# Fitting a nanobody to an anti-sigma factor antagonist

The site on this anti-sigma factor antagonist from Pseudomonadota posed a mixed chemical problem. Nonpolar side chains on its helices lay beside polar ones, and its loops carried a phenylalanine, two aspartates and a lysine. A binder had to cover the greasy surface without stranding polar groups away from water.

Target sequence: MNVKLTFKREDRDNQAVLLRVKGDVTIHTSPRLREELKPLFSASMKEVHVALDDVGFMDSSGIATLVEGLQWARMTGGHFVLSGLSENVRDVFELAKLDTVFDIEDSTA

Starting nanobody: QVQLQESGGGLVQAGGSLRLSCAVSGISVSSANLYWYRQAPGKQRELVAIILSEGITLYADSAKGRFTISRDNTKNTVYLQMDNLKPEDTAVYYCNAGRDTGSYWGQGTQVTVSS

All structures and outcomes here came from computation, not experiment. Numbering is sequential along each chain and follows no antibody scheme. Every edit was made to the binder, and the baseline means the best design so far.

At the start, the binder's second antigen-binding loop, CDR2, covered target Ser60 and a helical patch formed by target Val92, Leu95 and Ala96. CDR1 and CDR3 met at target Phe57, and the framework added both packing and polar contacts.

## CDR2 and the helical patch

In round 1, the predicted interface for Ile50Leu with Gly98Lys was far worse than the baseline's. Binder Ile50, in CDR2, had rested against target Val92 and Leu95, while Gly98 in CDR3 had grazed target Asn88. The variant could not be placed reliably, and this round alone could not separate the two edits.

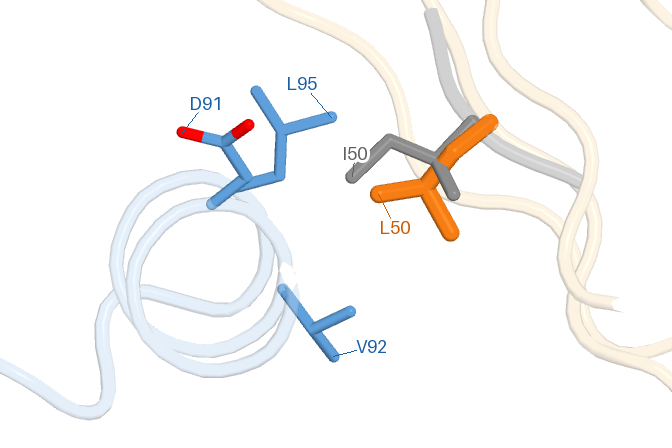
Ile50Leu is shown near target Asp91, Val92 and Leu95, with the old side chain gray, the new one orange and target residues blue. In every panel, a dashed line is a polar contact in that particular model; the text goes by what most predictions agree on, which may be fewer bonds.

In round 2, the variant carrying Leu58Phe and Tyr59Leu was predicted to engage the target far less strongly. In CDR2, Leu58 had covered target Leu95 and Ala96, and Tyr59 had only brushed that leucine. No dependable pose emerged. The rigid new ring may have fitted poorly, or the lost tyrosine may have supported the loop.

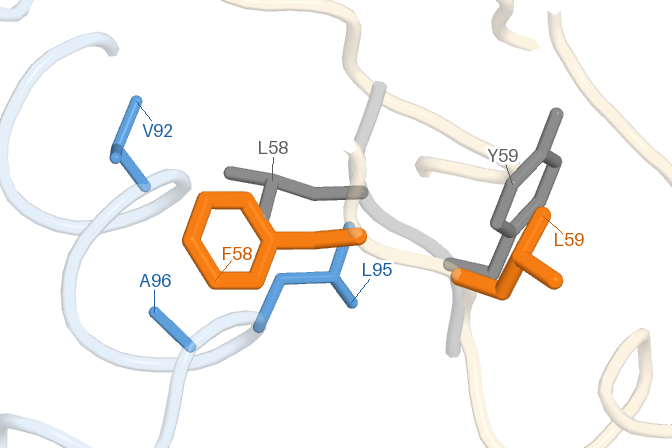
Leu58Phe and Tyr59Leu appear beside target Val92, Leu95 and Ala96.

Ile56Ala, in round 3, roughly preserved predicted binding and was not kept. Shortening this CDR2 side chain removed a glancing contact with target Ser60, which apparently contributed little.

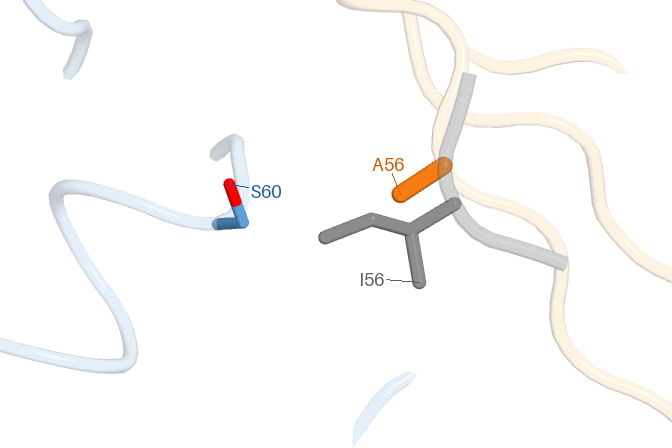
Ile56Ala is shown with target Ser60.

The modelled interface for Ile50Arg, in round 4, was far worse than the baseline's. Isoleucine's packing against target Val92 and Leu95 gave way to an uncertain pose. Burying a charge costs its favorable interactions with water, and this nonpolar patch probably offered the long arginine little in return.

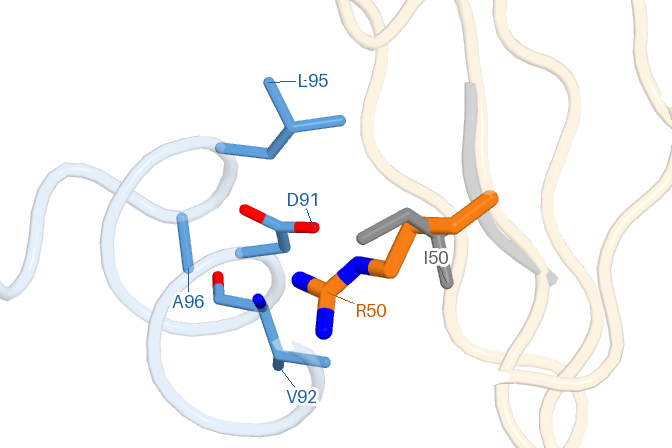
Ile50Arg is laid onto the earlier design's pose, beside target Asp91, Val92, Leu95 and Ala96.

## Around target Asp24 and Phe57

In round 5, the variant with Ile56Thr and Arg99Asn was predicted to engage the target more strongly, and it became the baseline. Binder Arg99, in CDR3, had formed a salt bridge with target Asp24 and leaned on target Phe57; asparagine merely skimmed target Gly56 and Phe57. Binder Thr56 made no lasting contact. These losses did not explain the gain, and neither edit could be credited alone.

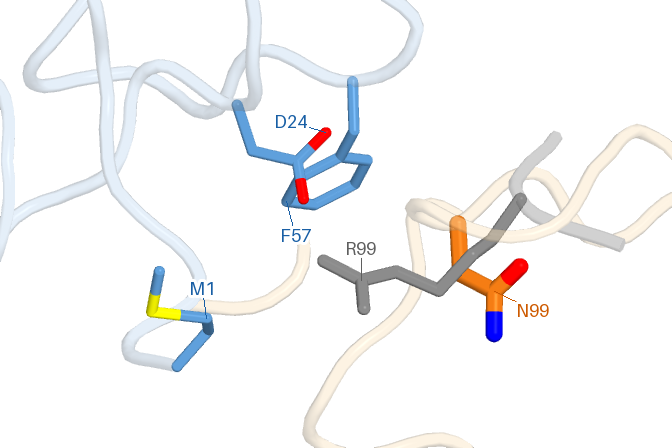
Arg99Asn appears with target Met1, Asp24 and Phe57.

Introduced in round 6, Asn33Leu greatly loosened predicted binding. Asn33 in CDR1 had lain against target Phe57 and hydrogen-bonded to the backbone of target Met58. Leucine is similar in size, but its side chain cannot make that bond, a plausible reason why no trustworthy pose remained.

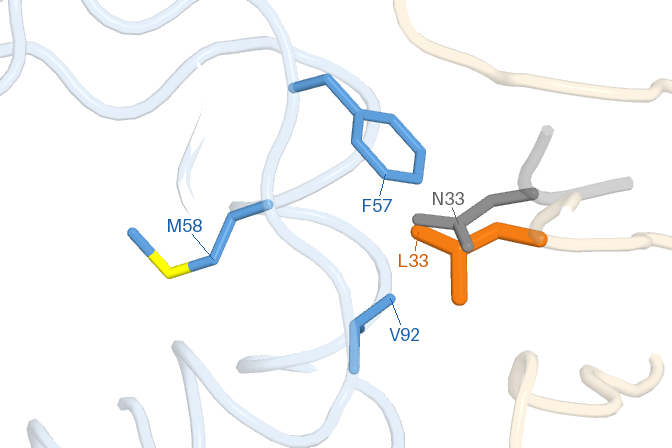
Asn33Leu is shown beside target Phe57, Met58 and Val92.

For Ser53Tyr, in round 7, the computed interface was far worse than the baseline's. This small CDR2 serine had sat just within reach of target Phe57 and Asp59. With tyrosine the placement became unreliable, suggesting that light contact did not mean room for a ring.

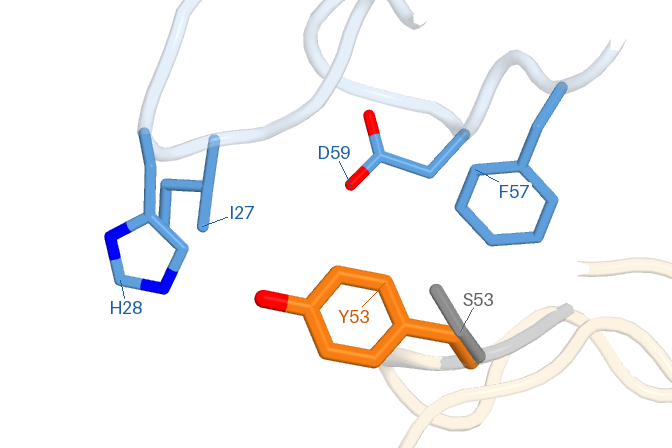
Ser53Tyr appears among target Ile27, His28, Phe57 and Asp59.

With Asn96Ser and Asp100Trp, in round 8, the binder was expected to engage the target far less strongly. In CDR3, Asn96 had hydrogen-bonded to target Asn88, and Asp100 had sat near the like charge of target Asp24. The pose was unresolved. A lost bond or tryptophan's bulk may have outweighed any relief from repulsion.

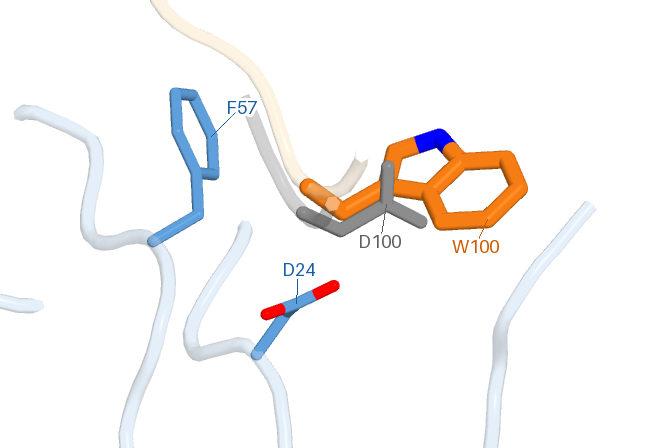
Asp100Trp is shown with target Asp24 and Phe57.

## The nonpolar center and its rim

In round 9, Ile50Leu alone loosened predicted binding. Leucine still met target Val92 and Leu95, but binder Tyr35 lost its hydrogen bond to the backbone of target Asn88, while binder Tyr37 gained one to that residue. Because leucine and isoleucine differ only in branching, shape seemed to matter here as well as greasiness.

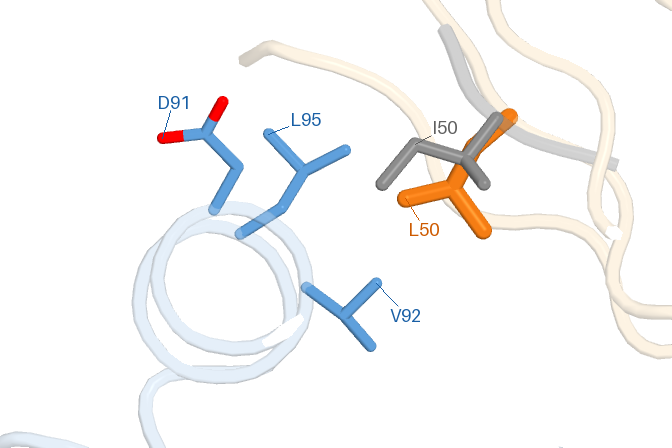
Ile50Leu appears beside target Asp91, Val92 and Leu95.

The predicted interface for Leu52Tyr, in round 10, was about equal to the baseline's, and the edit was not kept. The CDR2 leucine had touched target Ser60 and Val92, whereas tyrosine reached target Asp59, Ser60 and Ile63. Binder Tyr35 and Ile50 also left target Val92 as binder Leu47 took it up. The gains and losses may have cancelled.

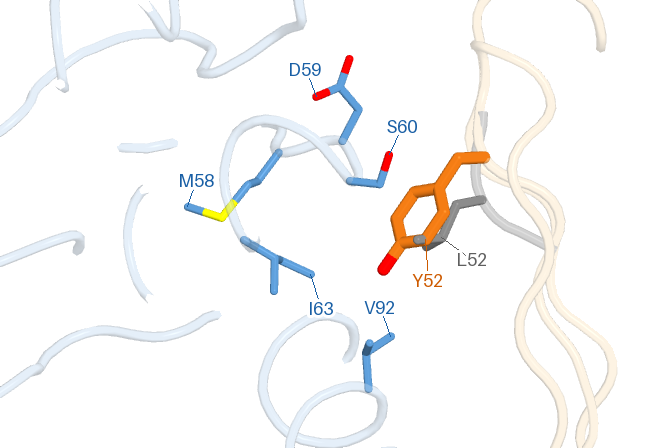
Leu52Tyr is shown among target Met58, Asp59, Ser60, Ile63 and Val92.

In round 11, the Asp100Thr variant was predicted to engage the target more strongly, and it became the baseline. The binder's aspartate had placed a negative charge near target Asp24; neutral threonine settled against both that residue and target Phe57. Relief of repulsion was a likely contributor, perhaps helped by the packing.

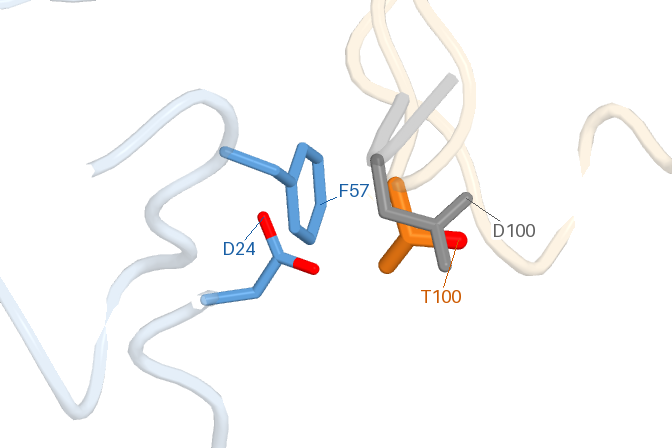
Asp100Thr appears with target Asp24 and Phe57.

Leu58Trp, in round 12, sharply loosened modelled binding. The binder's leucine had fitted against target Leu95 and Ala96, but tryptophan yielded no credible pose. Consistent with round 2, an aromatic ring seemed too bulky or rigid here.

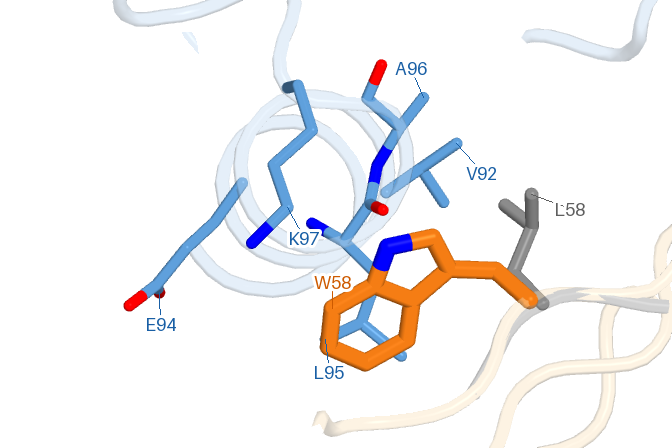
Leu58Trp is laid onto the earlier design's pose, near target Val92, Glu94, Leu95, Ala96 and Lys97.

## Along target Gly56 to Ser60

In round 13, the computed interface for Asn33Asp with Ser53Arg was far worse than the baseline's. Binder Asn33 had bonded to the backbone of target Met58, and binder Ser53 had grazed target Phe57 and Asp59. The variant's position was uncertain. Aspartate lacks asparagine's hydrogen-bond donor and arginine is much larger than serine, so either could have been responsible.

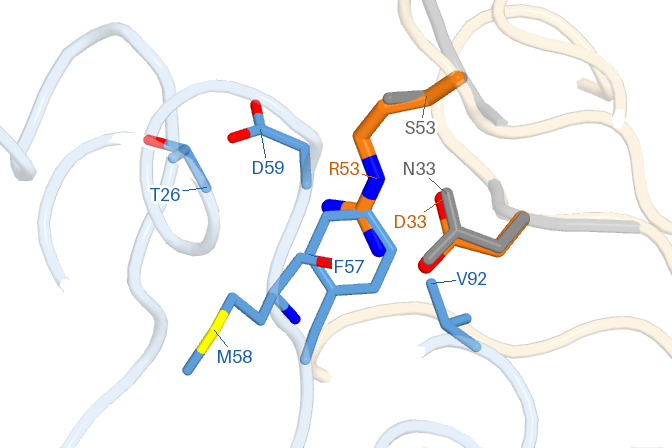
Asn33Asp and Ser53Arg are laid onto the earlier design's pose, with target Thr26, Phe57, Met58, Asp59 and Val92.

The round 14 variant, Ile50Trp with Glu54Leu, was predicted to engage the target far less strongly. Binder Ile50 had contacted target Val92 and Leu95, and Glu54 in CDR2 had hydrogen-bonded to target Ser60. No convincing arrangement survived, possibly through crowding at the patch, loss of the polar contact, or both.

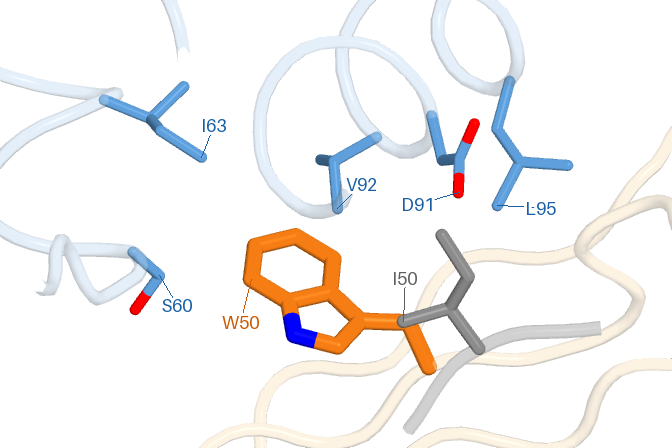
Ile50Trp appears among target Ser60, Ile63, Asp91, Val92 and Leu95.

Together, Ser53Val and Gly98Tyr loosened predicted binding in round 15. Binder Val53 kept only a faint touch on target Phe57. Where glycine had made little contact, binder Tyr98 pressed against target Phe57, Asn88 and Val89 and hydrogen-bonded to target Ser86 and the backbone of target Gly56. The added contacts did not explain the decline; loop strain was one possibility.

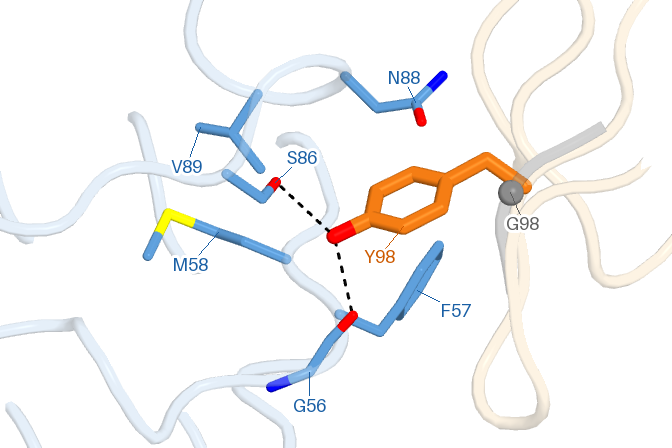
Gly98Tyr is shown with target Gly56, Phe57, Met58, Ser86, Asn88 and Val89.

## Across target Ile63, Val92 and Asn88

In round 16, the predicted interface for Leu52Phe with Thr100Gly was better than the baseline's, and both edits were carried forward. Binder Phe52 kept leucine's contacts with target Ser60 and Val92 and added target Asp59 and Ile63. Binder Gly100 gave up threonine's packing, only skirting target Asp24, Gly56 and Phe57.

Nearby, binder Leu47 replaced Tyr35 and Ile50 against target Val92, and binder Tyr37 replaced Tyr35 as a hydrogen-bond partner of target Asn88. Unlike tyrosine, phenylalanine spanned target Ile63 and Val92 at once. That may have helped, although glycine's flexibility could also have contributed.

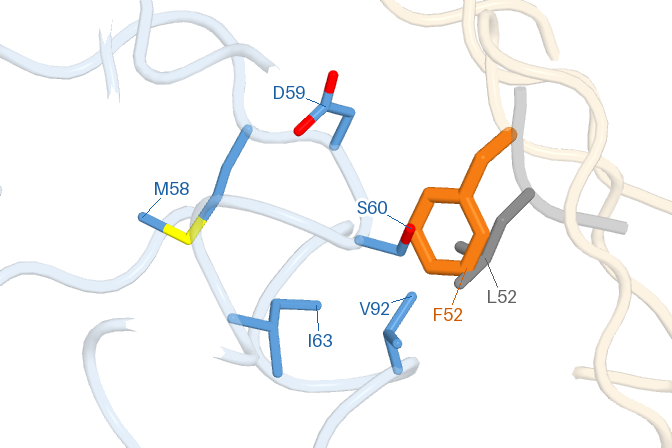
Leu52Phe appears among target Met58, Asp59, Ser60, Ile63 and Val92.

With Phe52Glu and Tyr59Val, in round 17, the binder was expected to engage the target far less strongly. The ring spanning target Ile63 and Val92 was gone, as was the tyrosine that had brushed target Leu95, and no reliable pose remained. Glutamate may have been repelled by target Asp59, though its effect was not isolated.

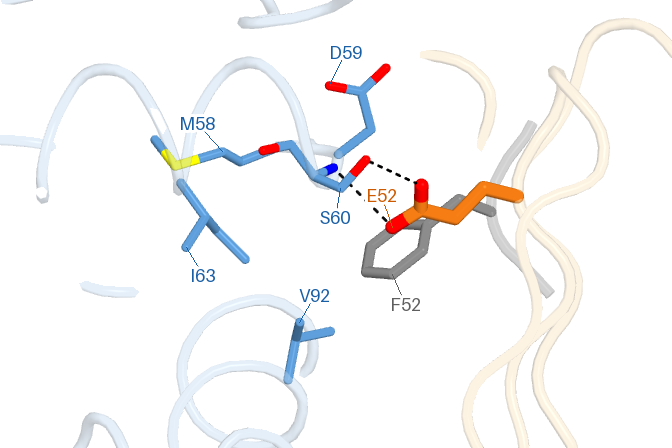
Phe52Glu is shown with target Met58, Asp59, Ser60, Ile63 and Val92.

In round 18, Phe52Trp with Ser103Ala greatly loosened modelled binding. Tryptophan retained target Asp59, Ser60 and Val92 but lost target Ile63, while binder Leu58 gained contact with target Leu95. In CDR3, alanine could not keep Ser103's hydrogen bond to target Asn88. Either loss might have mattered.

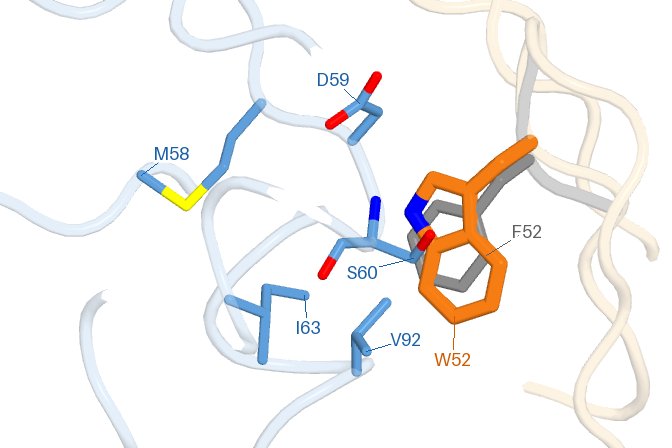
Phe52Trp appears beside target Met58, Asp59, Ser60, Ile63 and Val92.

For Tyr35Met with Tyr59Asp, in round 19, the computed interface was far worse than the baseline's. Met35 in CDR1 still lay against target Asn88, and the binder's new Asp59 still grazed target Leu95. The contacts thus offered no explanation; one or both tyrosines may have supported the nanobody's own shape.

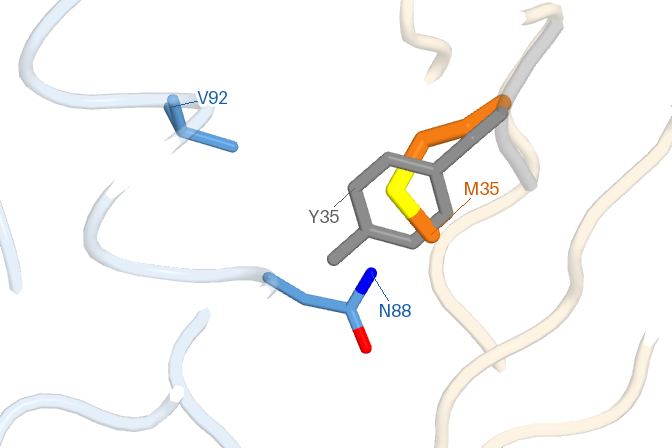
Tyr35Met is shown with target Asn88 and Val92.

## The whole interface

The best design came from round 16 and was predicted to bind far better than the start. It carried Leu52Phe, Ile56Thr, Arg99Asn and Asp100Gly, the last by way of threonine.

Final sequence: QVQLQESGGGLVQAGGSLRLSCAVSGISVSSANLYWYRQAPGKQRELVAIIFSEGTTLYADSAKGRFTISRDNTKNTVYLQMDNLKPEDTAVYYCNAGNGTGSYWGQGTQVTVSS

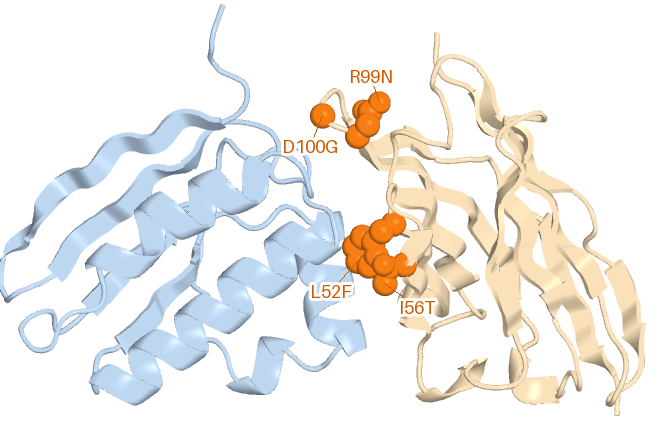
The final complex is shown with the target pale blue, the binder pale orange and side chains that differ from the start as orange spheres.

Its interface was modelled with confidence. At the center, the predictions favored nonpolar side chains of a particular shape: binder Phe52 across target Asp59, Ser60, Ile63 and Val92, and framework Leu47 against target Asp91, Val92 and Leu95. They also favored keeping binder Ile50 and Leu58. Neither was among the final design's main contacts, yet every variant that altered them fared worse.

Around that center, the favored design supplied polar partners. Binder Asn33 bonded to the backbone of target Met58, binder Glu54 to target Ser60, and binder Tyr37 to target Asn88 and Asp91. Binder Asn96 and Ser103 also bonded to target Asn88, with binder Tyr35 packed alongside, while binder Asp61 formed a salt bridge with target Lys97.

At the rim, the predictions favored small, neutral residues at binder positions 99 and 100, with no negative charge facing target Asp24. They weighed against bulky replacements at binder positions 50, 53 and 58, charge on the nonpolar patch, and side chains unable to maintain the hydrogen bonds above, though several of these warnings rested on paired edits.